# Substitutions in a minibinder against an ATP-cone domain-containing protein

The target is an ATP-cone domain-containing protein from Candidatus Woesebacteria.

Target sequence: MGILRVKKKDGSEEDFDKGKITAGVIKSGASEEEAEKVVQEVEIWANTVEGGVVSTDEIAAKVVESLLGVNLKASTSFEEYRKTKTSESN

Starting minibinder sequence: SEREQAEAIELMEVKSHKTVHENGHTIHLFKTVLRGVKYRISYDIFKGRGILRAYDDKTGRQIIDKEGKSISALAALAEAAYILLKAQ

Predicted structure:
């Protein structure tokens, strides 16, 4: 059982939430099956990170990378959403 | 430009993506189709540098062989799409 934390851009932390990743991937145009593959890959990667804390930027980058072979249009859409959210949140 | 690269990658389909980790390298391997033409694309990241290569899958002719500071695999693929589209 991993105790994985996510560090957000404002410096706050929250528990790793697979559902947020799933929702974001589906919003980007991927199917539920494709989202499940991406979440599984991201979770495996996140659990290899020393210290148990990953940033939202690292997670987003990993999602984009994982989507390249799963659904390229979703990968580009996710990256564009990420850039838009950065502009709005910062 | 970034806009032209974004437009080019929208015309591309990725048929497969494999990542190989070996001897400190992270190598992204793509089989793609762009406007009906098949290309094999590799992006080899090592110690902050990246080498982008692309080949016509049918003929094996190398079309791209470009080195620079490493960028994301998505950005590298978008750049490849742009160069390949202009080469058609």
């Amino acid at each position: 059982m991993g105790i994985l934390r996510v560090k957000k851009k404002d410096g706050s932390e929250e528990d790793f939430d697979k559902g947020k990743i799933t929702a974001g991937v589906i919003k980007s145009g991927a199917s539920e099956e494709e989202a499940e593959k991406v979440v599984q890959e991201v979770e495996i990667w996140a659990n290899t990170v020393e210290g148990g804390v990953v940033s939202t930027d690292e997670i987003a980058a990993k999602v984009v990378e994982s989507l390249l072979g799963v659904n390229l249009k979703a990968s580009t859409s996710f990256e564009e959403y990420r850039k838009t959210k950065t502009s709005e949140s910062n | 430009s970034e806009r032209e690269q974004a437009e080019a990658i929208e015309l591309m389909e990725v048929k497969s993506h494999k990542t190989v980790h070996e001897n400190g390298h992270t190598i992204h391997l793509f089989k793609t189709v762009l406007r009906g033409v098949k290309y094999r694309i590799s992006y080899d990241i090592f110690k902050g540098r990246g080498i982008l290569r692309a080949y016509d899958d049918k003929t094996g002719r190398q079309i791209i062989d470009k080195e620079g500071k490493s960028i994301s695999a998505l950005a590298a693929l978008a750049e490849a799409a742009y160069i390949l589209l202009k080469a058609q």

All structures and effects described here are computed predictions, with no laboratory measurement behind them.

## 1. Glu2Asp, Ile9Val and Leu77Met

Against the starting design, which serves as the first reference, the Glu2Asp, Ile9Val and Leu77Met variant loses heavily on predicted affinity. In the reference, binder Glu2 forms a salt bridge with target Lys83, Ile9 rests against target Leu72 and Thr76, and Leu77 grazes target Leu68 and Leu72. The variant cannot be placed reliably on the target. Shortening two contacting side chains may leave them out of reach, although the methionine could also be responsible.

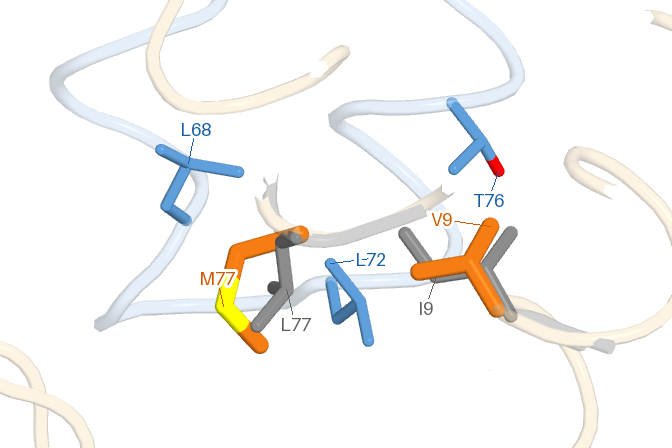
Ile9Val and Leu77Met are overlaid on the earlier pose near target Leu68, Leu72 and Thr76, with old side chains gray, new ones orange and target residues blue. Each close-up shows one of several predicted models, with close polar atoms joined by dashes; the text follows the consensus of the predictions, so the two can differ.

## 2. Phe30Ile, Leu74Ile and Leu77Met

With Phe30Ile, Leu74Ile and Leu77Met, the predicted interaction is severely undermined. Phe30, on the binder's second strand, originally lies against target Leu68, while Leu74, on its second helix, sits among target Val64, Leu68, Thr76 and Glu79. No dependable binding mode remains. All three substitutions preserve hydrophobicity, which suggests that side-chain shape matters as well.

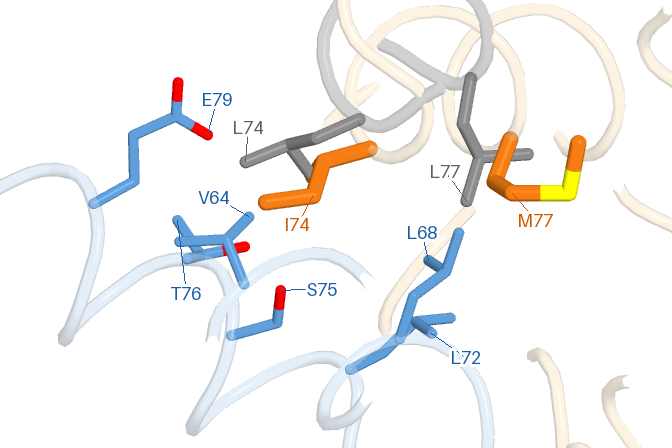
Leu74Ile and Leu77Met are shown with target Val64, Leu68, Leu72, Ser75, Thr76 and Glu79.

## 3. Ile9Val, His17Thr and Leu77Ile

Modelled binding after Ile9Val, His17Thr and Leu77Ile moves sharply downward from the reference. His17, on the binder's first strand, had leaned on target Leu68, and the variant has no well-defined position. Threonine and valine are smaller than the residues they replace, so reduced coverage of the target's leucines is a plausible cause.

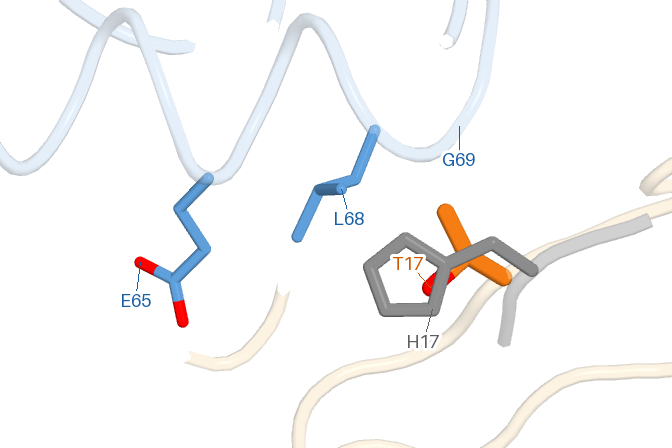
His17Thr is shown beside target Glu65, Leu68 and Gly69.

## 4. Glu10Ser

The Glu10Ser variant's predicted grip on the target is tighter than before. Neither glutamate nor serine at this position in the binder's first helix makes a persistent contact, so the contacts do not explain the gain. Removing a negative charge might ease the approach to a site bearing target Glu65, Glu79 and Glu80. This variant becomes the reference.

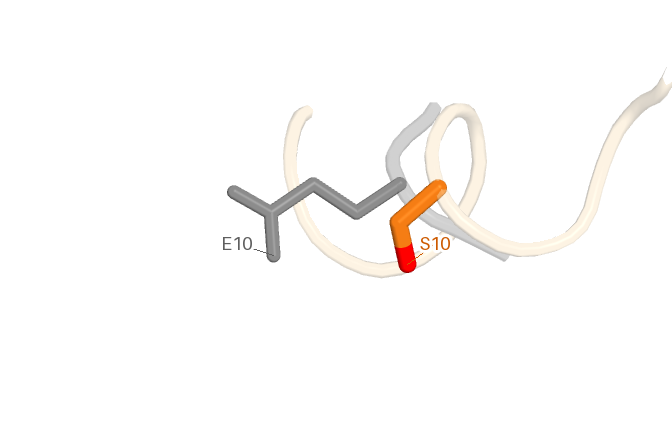
Glu10Ser is shown with no target residue near enough to be drawn.

## 5. Phe30Leu and Leu74Val

Against the new reference, the Phe30Leu and Leu74Val variant loses substantially on predicted affinity. Both original binder residues touch target Leu68, and Leu74 also reaches target Val64, Thr76 and Glu79. The variant's placement is unresolved. Valine is shorter than leucine and branches nearer the backbone, so it may fill this space poorly, though its effect is not isolated.

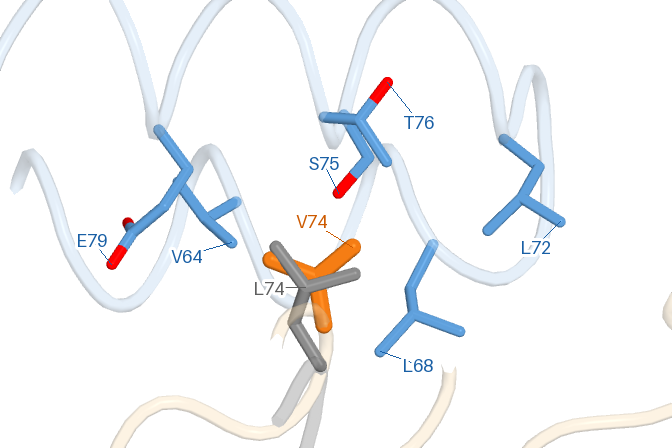
Leu74Val is shown among target Val64, Leu68, Leu72, Ser75, Thr76 and Glu79.

## 6. Met12Trp, His28Lys and Leu74Arg

The combination of Met12Trp, His28Lys and Leu74Arg greatly weakens the computed interaction. In the reference, binder Met12 lies on target Leu72 and His28 on target Glu65, whereas the variant yields no credible complex. Lysine and arginine could in principle pair with the target's glutamates, but Arg74 would also bring a charge toward nonpolar target Val64 and Leu68. The bulk of Trp12 is another possible cost.

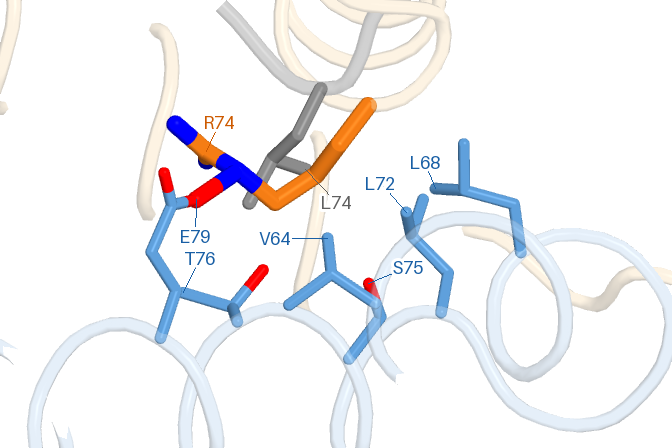
Leu74Arg is shown with target Val64, Leu68, Leu72, Ser75, Thr76 and Glu79.

## 7. Val14Phe

After Val14Phe, predicted binding falls far below that of the reference. Val14, on the binder's first strand, nestles against target Leu68 and Leu72, and phenylalanine leaves the binder without a reliable pose. Here the loss belongs to a single substitution. The likely reason is steric, with an aromatic ring too large for the space that valine occupies.

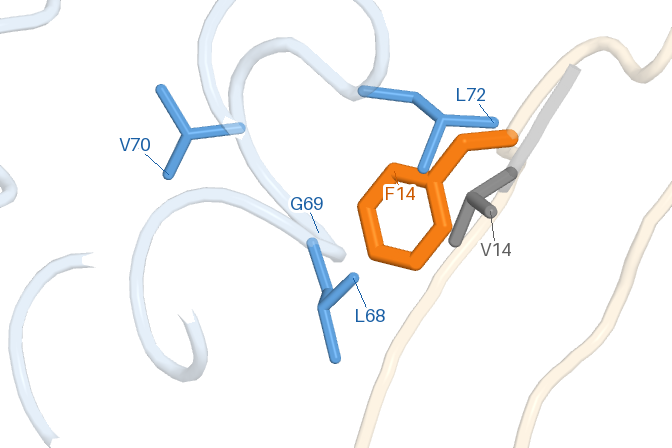
Val14Phe is superimposed on the earlier pose beside target Leu68, Gly69, Val70 and Leu72.

## 8. Lys15Leu and Ala78Lys

The Lys15Leu and Ala78Lys variant is predicted to hold the target more tightly than the reference does. Binder position 15 has no lasting contact before or after, while Lys78, on the second helix, brushes target Thr76, which alanine did not. So light a contact explains little. A positive charge near the target's glutamates may help, as may an indirect effect of Leu15. Both substitutions enter the reference.

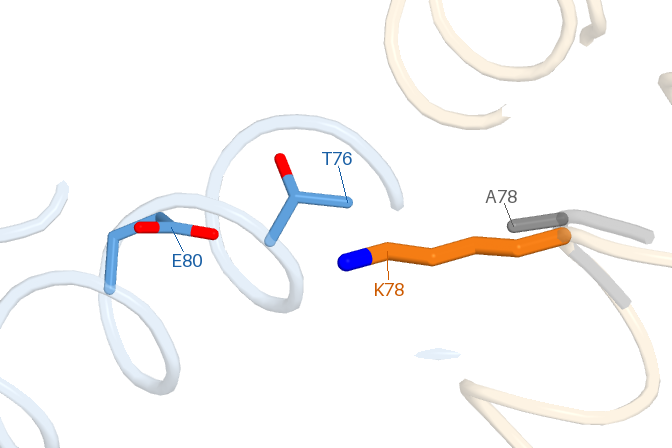
Ala78Lys is shown near target Thr76 and Glu80.

## 9. Leu74Ile and Leu77Asp

Compared with the updated reference, the Leu74Ile and Leu77Asp variant loses by a wide margin on predicted affinity, and its position on the target is uncertain. Aspartate puts a charge where binder Leu77 skimmed target Leu68 and Leu72, a nonpolar setting that would poorly compensate for lost hydration. Isoleucine may also disturb the fit of position 74 against target Val64 and Leu68.

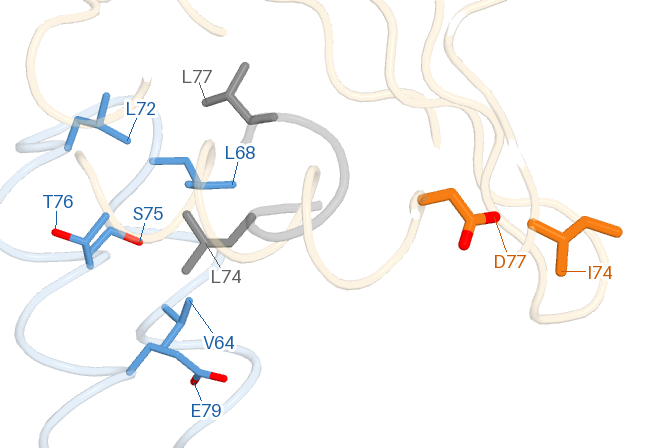
Leu74Ile and Leu77Asp are laid over the earlier pose with target Val64, Leu68, Leu72, Ser75, Thr76 and Glu79.

## 10. Ile9Met, Val14Trp and Thr19Tyr

With Ile9Met, Val14Trp and Thr19Tyr, the modelled interaction is badly undermined. In the reference, binder Ile9 and Val14 both meet target Leu72, and Thr19 only glances off target Glu65. No convincing arrangement survives the substitutions. Tryptophan is larger still than the phenylalanine of variant 7, so crowding at position 14 is a consistent explanation, although the other changes may contribute.

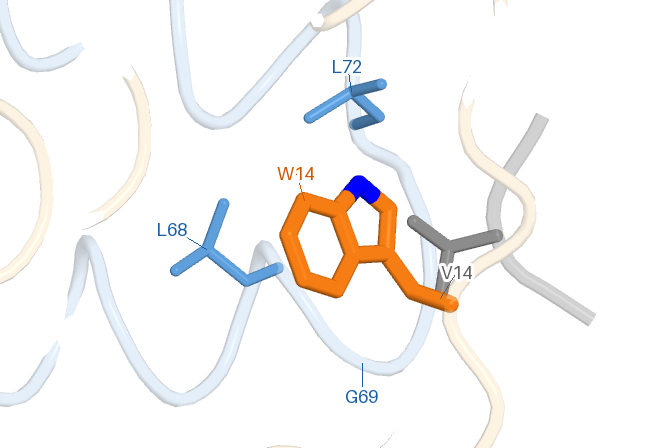
Val14Trp is shown beside target Leu68, Gly69 and Leu72.

## 11. Ile9Leu and Leu74Tyr

Predicted binding after Ile9Leu and Leu74Tyr moves steeply downward from the reference. Binder Tyr74 keeps the leucine's contacts with target Val64, Leu68, Thr76 and Glu79, and adds a hydrogen bond to Thr76. However, Leu9 retains target Leu72 while losing Thr76, and binder Met12 comes away from Leu72. The larger ring or the reshaped residue 9 may loosen the neighbouring packing, a cost that the hydrogen bond apparently does not repay.

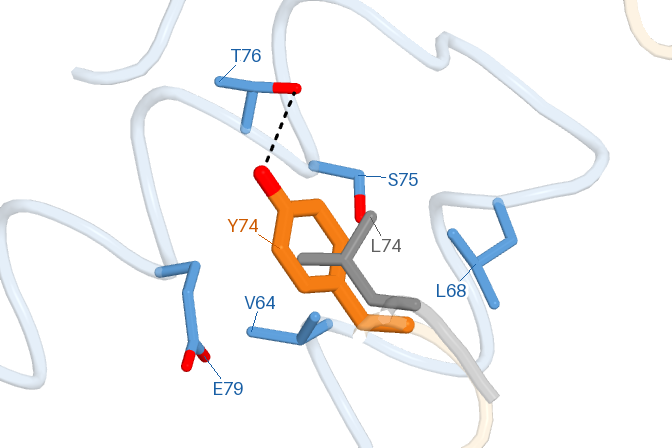
Leu74Tyr is shown among target Val64, Leu68, Ser75, Thr76 and Glu79.

## 12. Ala6Lys, Phe30Leu and Ala73Thr

The grip of the Ala6Lys, Phe30Leu and Ala73Thr variant is predicted to be tighter than before. Binder Lys6 forms a salt bridge with target Glu80, where alanine had no stable contact. Thr73 settles against target Leu68, which alanine scarcely reached, while Leu30 gives up the phenylalanine's contact with that residue. Elsewhere, binder Val14 regains target Leu68, and Lys78 forms a salt bridge with target Glu79.

Charge pairing and rearranged packing probably both contribute, but no single substitution can be credited. The tolerance of Phe30Leu here also points toward Leu74Val as the liability in variant 5, albeit in a different background. All three substitutions are carried into the reference.

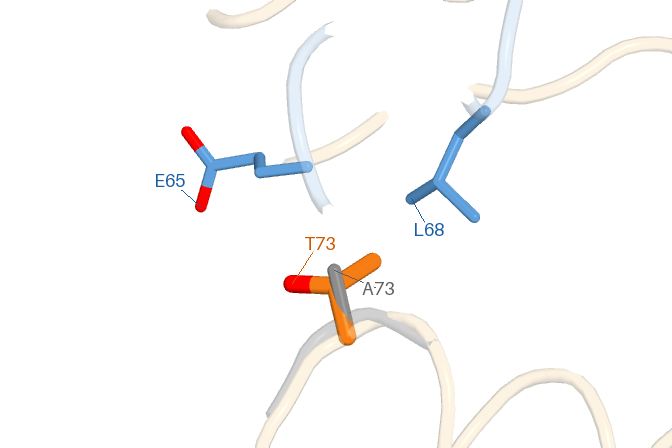
Ala73Thr is shown beside target Glu65 and Leu68.

## 13. Lys6Phe, Leu74Ile and Lys78Arg

Against this reference, the Lys6Phe, Leu74Ile and Lys78Arg variant loses heavily on predicted affinity and has no trustworthy pose. Phenylalanine cannot replace the salt bridge from binder Lys6 to target Glu80. Arginine preserves the charge that paired with target Glu79 but alters its geometry, and isoleucine again reshapes the extensive packing at binder position 74. Any of these could contribute.

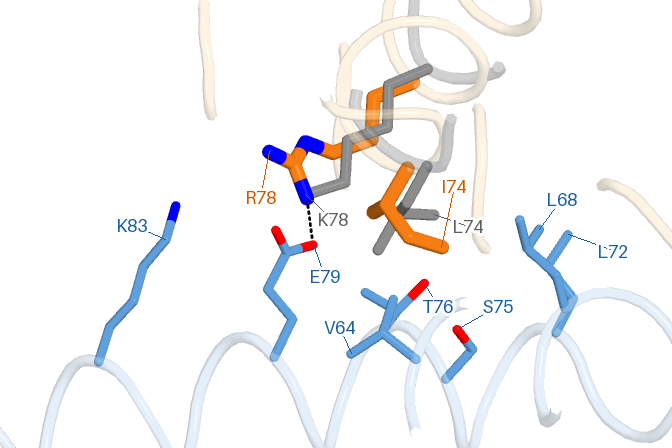
Leu74Ile and Lys78Arg are shown with target Val64, Leu68, Leu72, Ser75, Thr76, Glu79 and Lys83.

## 14. Ile9Val and Leu74Ile

Together, Ile9Val and Leu74Ile severely weaken the expected interaction. The two original residues reach target Thr76 from different binder helices, with Ile9 also covering target Leu72 and Leu74 covering target Leu68. Although the variant merely removes one methyl group and relocates another, it no longer docks reliably. This suggests a close steric fit at one or both positions.

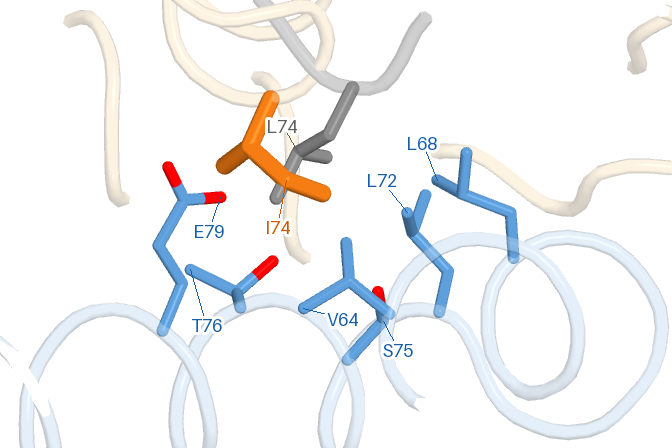
Leu74Ile is shown among target Val64, Leu68, Leu72, Ser75, Thr76 and Glu79.

## 15. Thr73Pro

After Thr73Pro, modelled binding moves neither appreciably up nor down. Proline lies against target Leu68 just as threonine does, implying that a compact side chain suffices and the hydroxyl is dispensable. Proline often disrupts helices, but seems to be accommodated at this point in the binder's second helix. The reference retains Thr73.

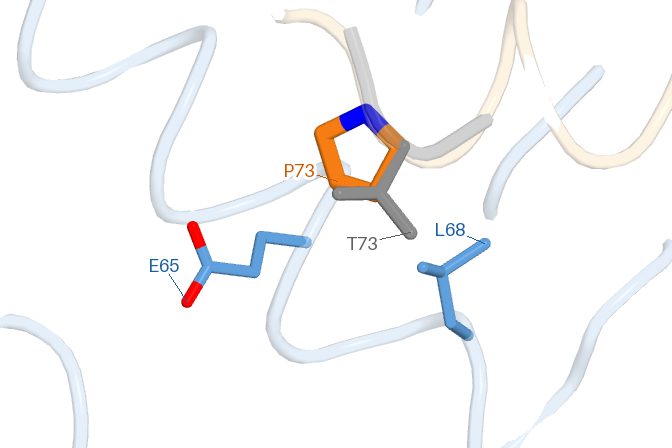
Thr73Pro is shown near target Glu65 and Leu68.

## 16. Thr73Glu

The Thr73Glu variant's predicted grip is far looser than the reference's. The binder's threonine had rested on target Leu68, and with glutamate no clear binding mode emerges. A longer, negatively charged side chain probably suits neither that nonpolar residue nor the nearby target Glu65. This reading agrees with the tolerance of small, uncharged alanine, threonine and proline.

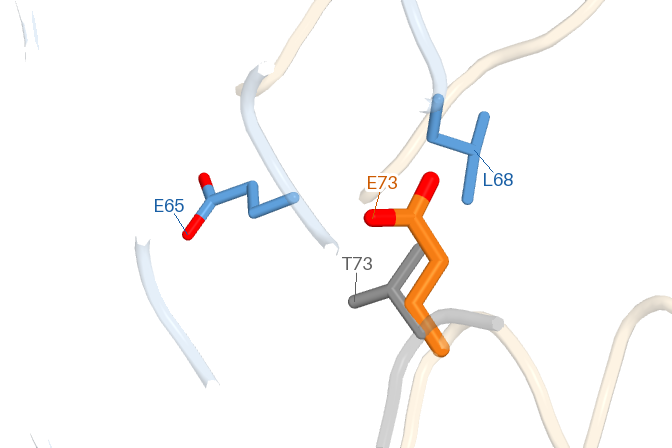
Thr73Glu is shown next to target Glu65 and Leu68.

## 17. Ile9Met, Thr73Asn and Leu77Val

Against the reference, the Ile9Met, Thr73Asn and Leu77Val variant loses greatly on predicted affinity, and its placement is indeterminate. Asparagine brings a polar amide toward target Leu68, flexible methionine replaces the branched residue on target Leu72 and Thr76, and valine shortens a side chain that only just reached both target leucines. Each could erode the nonpolar packing, but their effects are not separable.

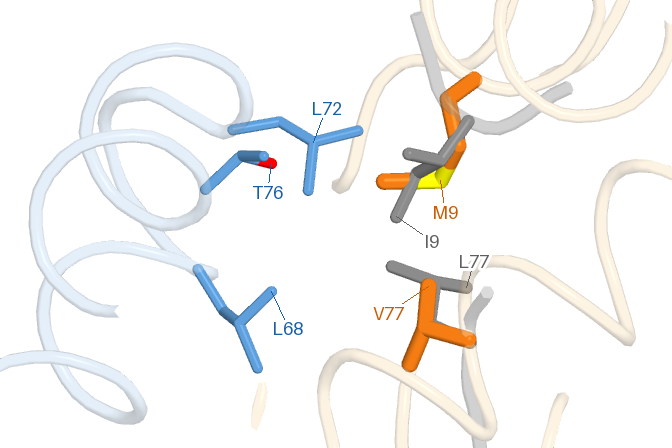
Ile9Met and Leu77Val are shown with target Leu68, Leu72 and Thr76.

## What the target favors in a binder

The best design is variant 12, which combines Ala6Lys, Glu10Ser, Lys15Leu, Phe30Leu, Ala73Thr and Ala78Lys. It is predicted to bind far better than the starting design, and its interface is modelled with confidence.

Final sequence: SEREQKEAISLMEVLSHKTVHENGHTIHLLKTVLRGVKYRISYDIFKGRGILRAYDDKTGRQIIDKEGKSISTLAALKEAAYILLKAQ

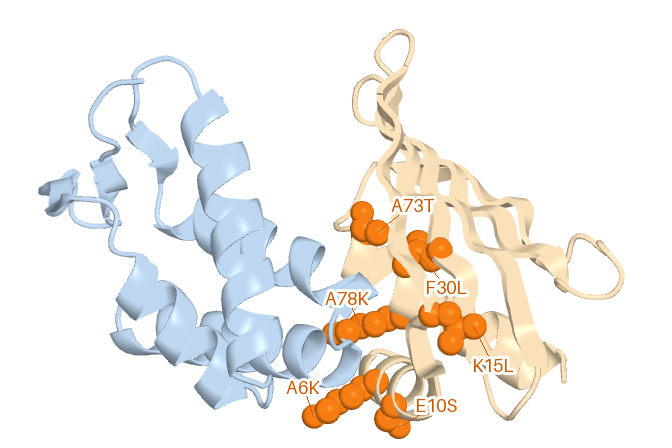
The final complex is shown with the target pale blue, the binder pale orange and side chains that differ from the start as orange spheres.

The predictions favor closely fitted nonpolar side chains over the target's helical patch around Leu68 and Leu72. Binder Ile9, Met12 and Val14 cover target Leu72, while Val14, His17, Thr73 and Leu74 cover target Leu68. Leu74 also reaches target Val64, Thr76 and Glu79. Every variant altering binder Ile9, Leu74 or the lightly contacting Leu77 fares much worse, although none of these positions is changed alone.

Around this patch, the predictions favor charge complementarity, with binder Lys6 and Lys78 pairing with target Glu80 and Glu79, respectively. Binder His17 and His28 rest against target Glu65, and serine is preferred to glutamate at binder position 10 despite making no steady contact.

The clearest features to avoid are an aromatic ring at binder position 14, where valine fits, and glutamate at position 73, where a compact, uncharged residue serves. More tentatively, the predictions favor keeping the exact side-chain shapes of the central packing residues and adding positive charge at the edge of the site.